A binder for this site on the multiubiquitin domain-containing protein from Propionibacteriales had to cover exposed hydrophobic side chains while satisfying the acids, bases and backbone groups scattered among them. All structures and binding outcomes here were computed, and none was measured.

Target sequence: MITATTETQKGPKHEVNLDGDVQPWPNPTITVPEIRGLAGWGEDQPVVMVDLKTNDERDLREDEVIDLKPGRGFSKKVKFKRGAK

Starting minibinder: PLELYKEIVLREKPSKLSPKQKYKLLVRLMEKINEADDEGDEEEAKEYYELAKEFAERVKGEVKNWKNPFLKLRFERHMKDLEELDFEEYFQ

Predicted starting complex, target first:
Amino acid sequence: MITATTETQKGPKHEVNLDGDVQPWPNPTITVPEIRGLAGWGEDQPVVMVDLKTNDERDLREDEVIDLKPGRGFSKKVKFKRGAK
Amino acid sequence: PLELYKEIVLREKPSKLSPKQKYKLLVRLMEKINEADDEGDEEEAKEYYELAKEFAERVKGEVKNWKNPFLKLRFERHMKDLEELDFEEYFQ
Repeated sequence: MITATTETQKGPKHEVNLDGDVQPWPNPTITVPEIRGLAGWGEDQPVVMVDLKTNDERDLREDEVIDLKPGRGFSKKVKFKRGAK
Repeated sequence: PLELYKEIVLREKPSKLSPKQKYKLLVRLMEKINEADDEGDEEEAKEYYELAKEFAERVKGEVKNWKNPFLKLRFERHMKDLEELDFEEYFQ
């Protein structure tokens, strides 16, 4: 059998940045449950999207489908209950 | 528990931890504030809050040198969130 020699392959076409750890991802999009699953976070863990190009952060809705773009990453959101006055 | 975190922050050299480990420790301490609050243990929540602030203070001088821009940005944002938590009002 002739071996496939596509040594220029760099893995999956997309990457997801989880708390600064870049992991391969097969799709151009990702959902919040998928982010939690990859990161090993709890099922109810709030997630924030970070854009390193703009330094913006945004809390993600549970039903969002997010486009993976260079500079985007995801992180836990620690919400303090006492600050809710 | 709390004594283990105190040992790491106050008695161990933080330099033993990688930037990622320091980042995760800060987040974990902040999560402990909420967990103690959920259990109604306001004293414990305050102790974790004070410990989180102390740890952040000990680490902040090196954060600008971290090579991972994501960790640097998120650590700084967690520090800001922690300082914006009105703990005087929380315990007054």

The first mutant put glutamine in place of Asp37, which formed a salt bridge from binder helix 2 to target Arg82. It was predicted to bind about equally and was dropped. Gln37 made no lasting contact, suggesting the bridge was dispensable.

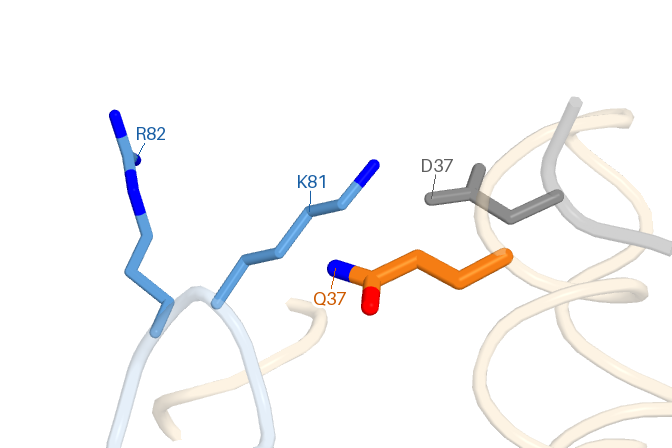
Glutamine (orange) in place of Asp37 (gray), with target Lys81 and Arg82 in blue. The close-ups each come from a single predicted structure, whose polar contacts are dashed; a bond that most other predictions lack is treated as absent in the text.

Next, on helix 4, came tyrosine in place of Phe70 and alanine in place of both Arg74 and His78. Phe70 covered a broad target patch including Val50 and Leu52, Arg74 paired with target Glu57, and His78 grazed target Val78. These had no clear effect on predicted binding and were not kept. Tyr70 hydrogen-bonded to the backbone of target Gly71, perhaps offsetting the lost arginine contacts.

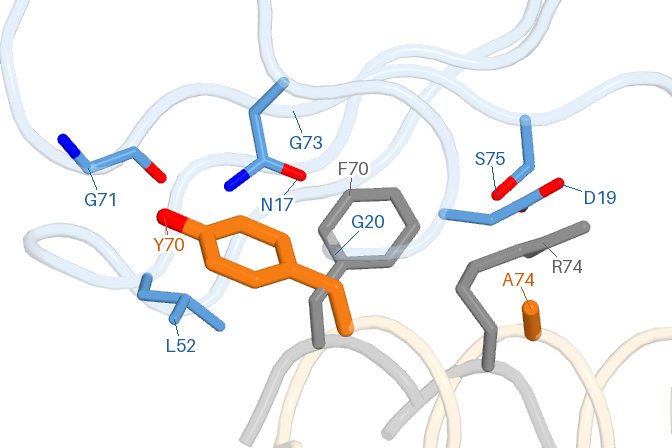
Tyrosine for Phe70 and alanine for Arg74, near target Leu52, Gly71 and Ser75.

Another mutant combined methionine in place of Phe70 with tryptophan in place of Leu82, which brushed target Phe80 from helix 4. In silico it looked like a wash, so the starting design stayed. Met70 retained most of the ring's contacts and Trp82 rested against target Phe80; apparently a flexible hydrophobe could serve at position 70.

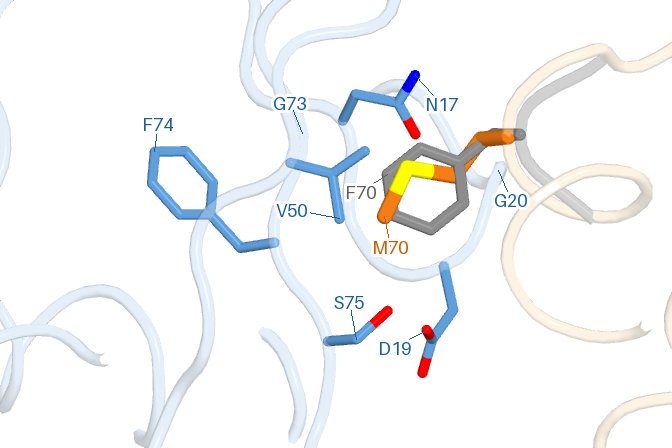
Methionine for Phe70, near target Asn17, Val50 and Phe74.

Then came methionine in place of Glu31, isoleucine in place of Asp37 and glutamate in place of Leu73. The helix 2 acids had paired with target Lys76 and Arg82, while Leu73 lay against target Asn55. The set disfavored modelled binding and was discarded. Glu73 made a backbone hydrogen bond to target Asn55, but both salt bridges vanished. Hydrophobes may have suited those basic neighbors poorly, though no substitution could be singled out.

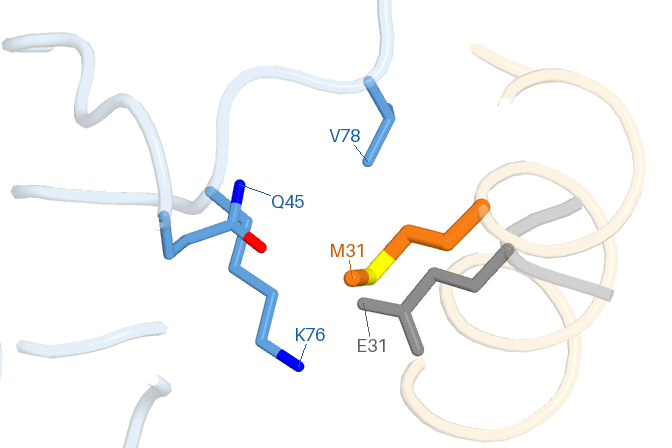
Methionine for Glu31, near target Gln45, Lys76 and Val78.

The next mutant had phenylalanine in place of Tyr49, glutamate in place of Asp81 and methionine in place of Leu85. Tyr49 on helix 3 had no stable target contact; Asp81 on helix 4 skimmed target Phe80, and loop residue Leu85 leaned on it. The prediction was an improvement, making this the best design so far. Glu81 and Met85 both met that ring, while Phe49 stayed off the target. Longer side chains may have reached it more comfortably, but the credit belonged to the set.

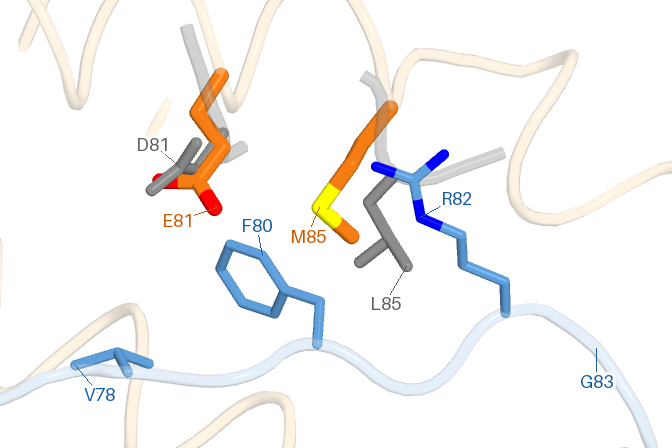
Methionine for Leu85 and glutamate for Asp81, around target Phe80.

On that background came serine in place of Glu31, the partner of target Lys76, and glycine in place of Glu89, which grazed target Arg82 from helix 5. The pair greatly loosened predicted binding and was dropped. Ser31 only brushed target Val78, and Gly89 made no stable contact. Both residues favor helices less than glutamate does, which may have compounded their shorter reach.

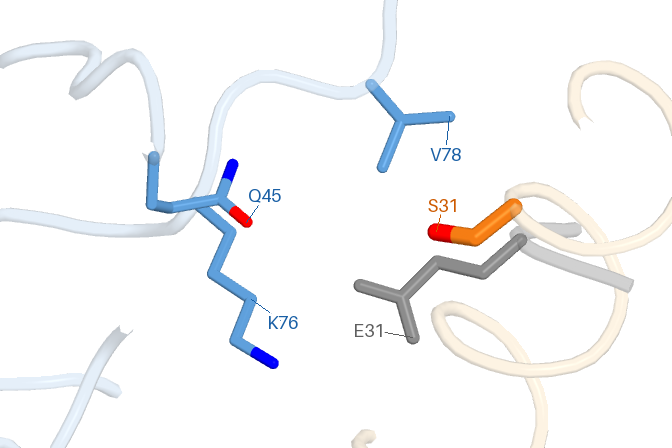
Serine for Glu31, near target Lys76 and Val78.

Glutamine in place of Tyr23 on helix 2 was tried with phenylalanine in place of Leu71 and lysine in place of Arg74 on helix 4. On the target, the tyrosine had touched Asp19 and Ser75, the leucine Gly20, and the arginine Val50, Glu57 and Lys76. This mutant was predicted to bind worse and was set aside. Phe71 still met target Gly20 and Lys74 kept the salt bridge, but Gln23 lost contact, making the missing tyrosine a plausible cause.

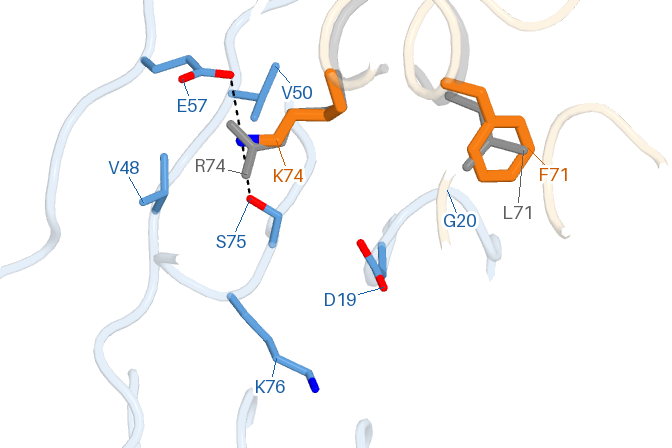
Lysine for Arg74 and phenylalanine for Leu71, near target Gly20, Val50 and Glu57.

Next were alanine in place of Val27, leucine in place of Ile33 and glutamine in place of Glu81. Val27 on helix 2 lightly touched target Lys76 and Val78; the others lay against target Phe80. Together they severely impaired computed binding and were not kept. Leu33 and Gln81 still reached the ring, but Ala27 lost contact and binder Asn68 left target Gly20. The binder may have seated differently, for reasons this combination could not separate.

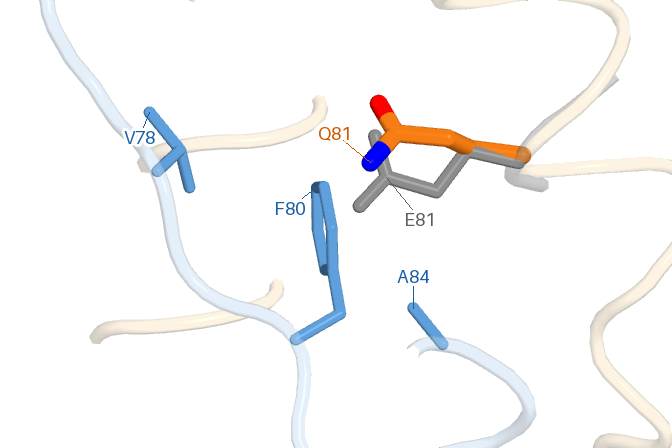
Glutamine for Glu81, near target Val78, Phe80 and Ala84.

Tyrosine in place of Val27 changed that light contact alone. In silico it looked like a major downgrade, so valine stayed. Tyr27 hydrogen-bonded to target Gln45 and pressed against target Lys76, Lys77 and Val78, while binder Glu31 lost its salt bridge. Despite its added contacts, the ring was perhaps too bulky for helix 2 to settle well.

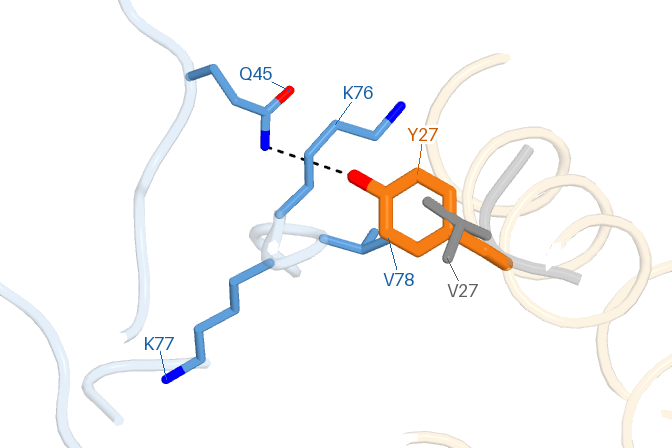
Tyrosine for Val27, near target Gln45, Lys76, Lys77 and Val78.

Leucine in place of Lys24, which grazed target Asp19 from helix 2, was paired with lysine in place of Arg74, the partner of target Glu57. The pair favored predicted binding and became the best design so far. Lys74 kept the bridge and hydrogen-bonded to target Ser75. Leu24 remained marginal, but binder Lys20 and Tyr23 gained hydrogen bonds to target Asp19, possibly reflecting a better fit against that loop. Lys74 now seemed an unlikely culprit in the earlier triple mutant.

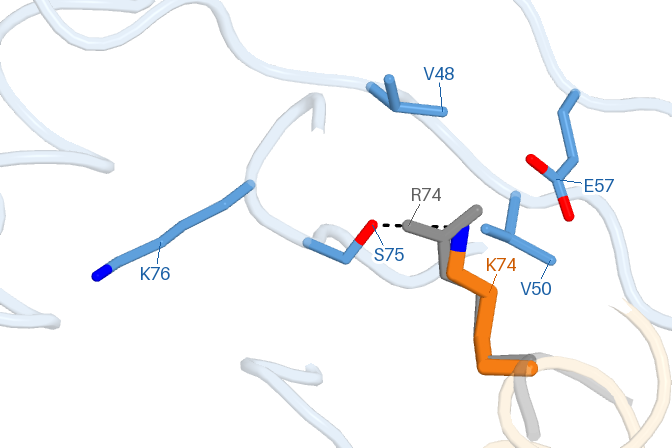
Lysine for Arg74, near target Val50, Glu57 and Ser75.

Then came aspartate in place of Asn68, phenylalanine in place of Glu81 and glutamine in place of Asp86. Loop residue Asn68 hydrogen-bonded to the backbone of target Gly20, Glu81 now only skimmed target Val78 and Phe80, and Asp86 had no stable partner. The computed verdict was impairment, and none was retained. Phe81 met target Phe80 and Gln86 stayed free, but Asp68 lost the hydrogen bond, plausibly because a carboxylate cannot donate one as an amide can.

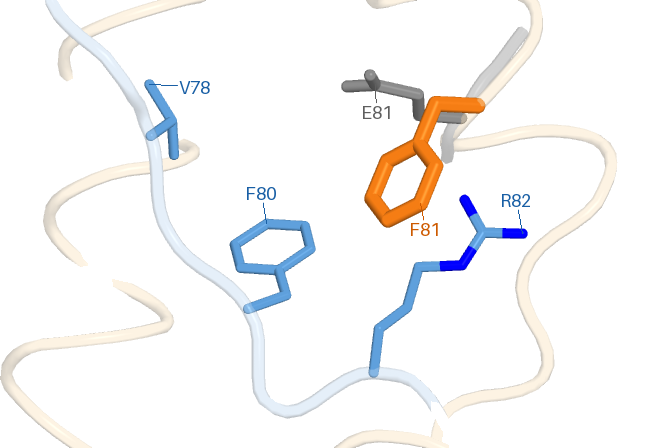
Phenylalanine for Glu81, near target Val78, Phe80 and Arg82.

Serine in place of Leu71, which covered target Gly20, came with phenylalanine in place of both Leu82 and Met85, which touched target Phe80. These loosened modelled binding and were discarded. Both new rings reached target Phe80, but Ser71 lost contact and binder Asn68 lost its hydrogen bond. The cost may again have arisen around target Gly20.

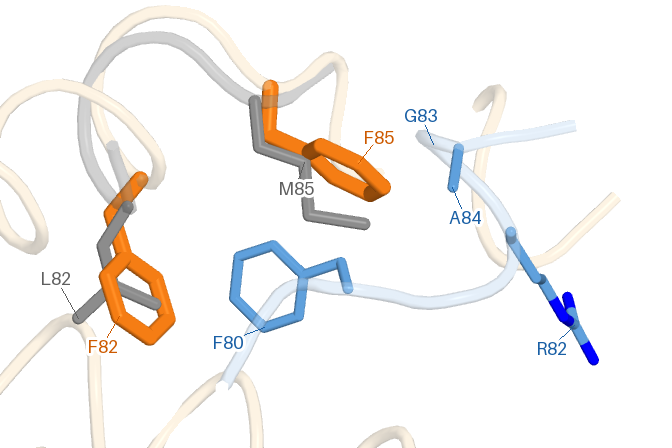
Phenylalanine for Met85 and Leu82, near target Phe80 and Arg82.

Valine in place of Phe91 altered a helix 5 residue that scarcely reached target Arg82. This mutant was predicted to bind better and became the best design so far. Val91 had no lasting contact, so the effect was presumably indirect. Binder Glu81 and Tyr90 engaged target Lys79, while binder Met30 and Ile33 left target Phe80.

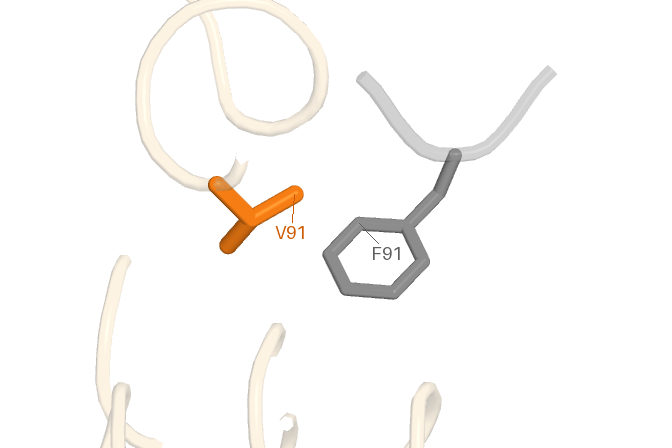
Valine for Phe91, with the previous binder overlaid on the new pose and no target residue near enough to draw.

Arginine in place of Leu71, over target Gly20, had no appreciable effect on predicted binding and was not adopted. Arg71 kept that contact, paired with target Asp21 and hydrogen-bonded to the backbone of target Asp19. Binder Lys20 lost its own bond to that backbone, so gains and losses may have cancelled.

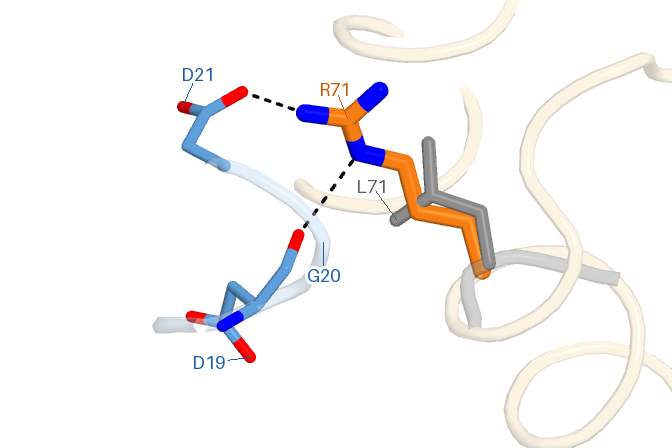
Arginine for Leu71, near target Asp19, Gly20 and Asp21.

Glutamine in place of Glu31, still paired with target Lys76, came with aspartate in place of Glu35, which had no stable target contact. Computationally this looked like a wash, and neither was kept. Gln31 only grazed target Lys76, as Asp35 did target Arg82. Losing this salt bridge therefore seemed insufficient to explain the earlier setbacks.

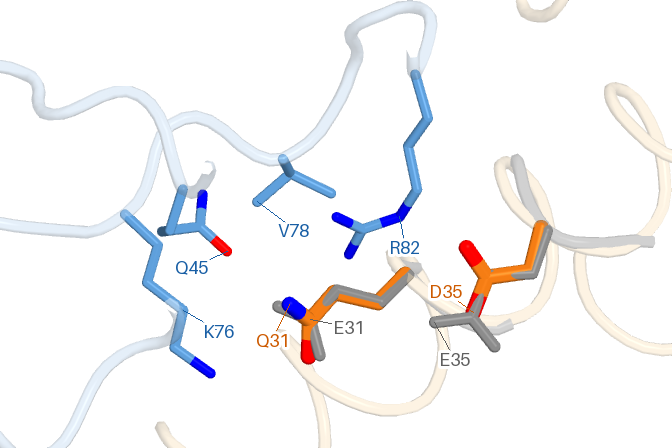
Glutamine for Glu31 and aspartate for Glu35, near target Lys76 and Arg82.

Glycine in place of Val27 removed the side chain beside target Lys76 and Val78. It strongly disfavored predicted binding and was dropped. Gly27 just brushed target Val78, and binder Lys20 and Glu31 lost polar contacts. Taken with the alanine and tyrosine mutants, this suggested that valine acted as a well-sized spacer, though glycine may also have weakened the helix.

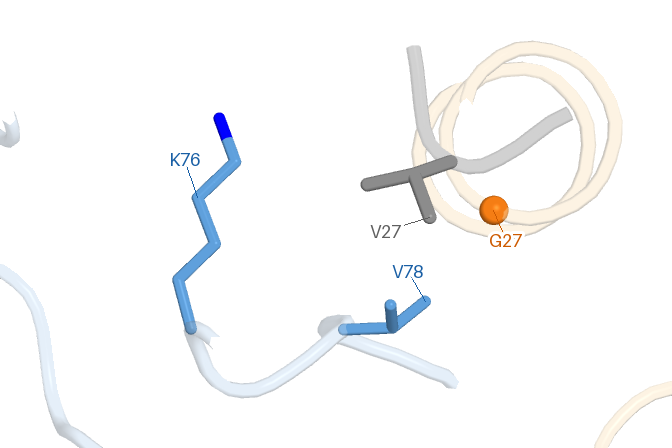
Glycine for Val27, near target Lys76 and Val78.

The overall best design carried Leu24, Phe49, Lys74, Glu81, Met85 and Val91. It was predicted to bind far better than the start, with a confidently modelled interface.

Final sequence: PLELYKEIVLREKPSKLSPKQKYLLLVRLMEKINEADDEGDEEEAKEYFELAKEFAERVKGEVKNWKNPFLKLKFERHMKELEEMDFEEYVQ

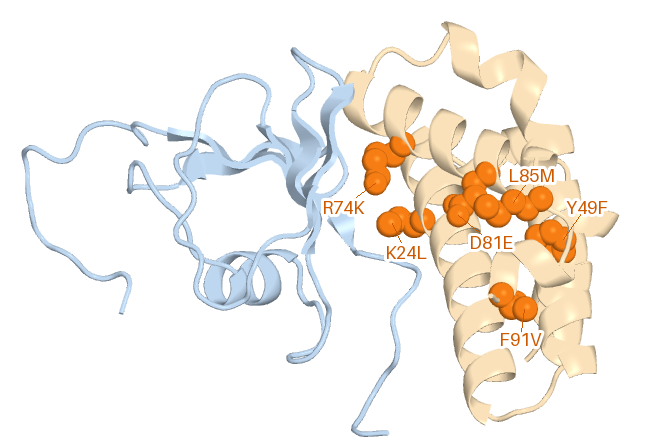
The final complex, with the target pale blue, the binder pale orange and the substituted side chains as orange spheres.

The predictions favored a binder that held the target's Asp19 to Asp21 stretch with hydrogen-bond donors at Lys20, Tyr23 and Asn68 and a sizeable side chain at position 71. Helix 4 supplied a large hydrophobe at position 70 for target Val50 and Leu52, plus Lys74 and Arg77 for target Glu57, although positions 70 and 74 tolerated change. Binder Asn34, Glu81 and Tyr90 gave polar contacts around target Val78 and Lys79, and valine was preferred to phenylalanine at binder position 91. The charges at binder positions 31 and 37 appeared optional. The clearest thing to avoid was making Val27 much smaller or larger. Combined substitutions also argued, less directly, against giving up Tyr23 or Asn68, and against serine at 71, serine or methionine at 31, and glycine at 89.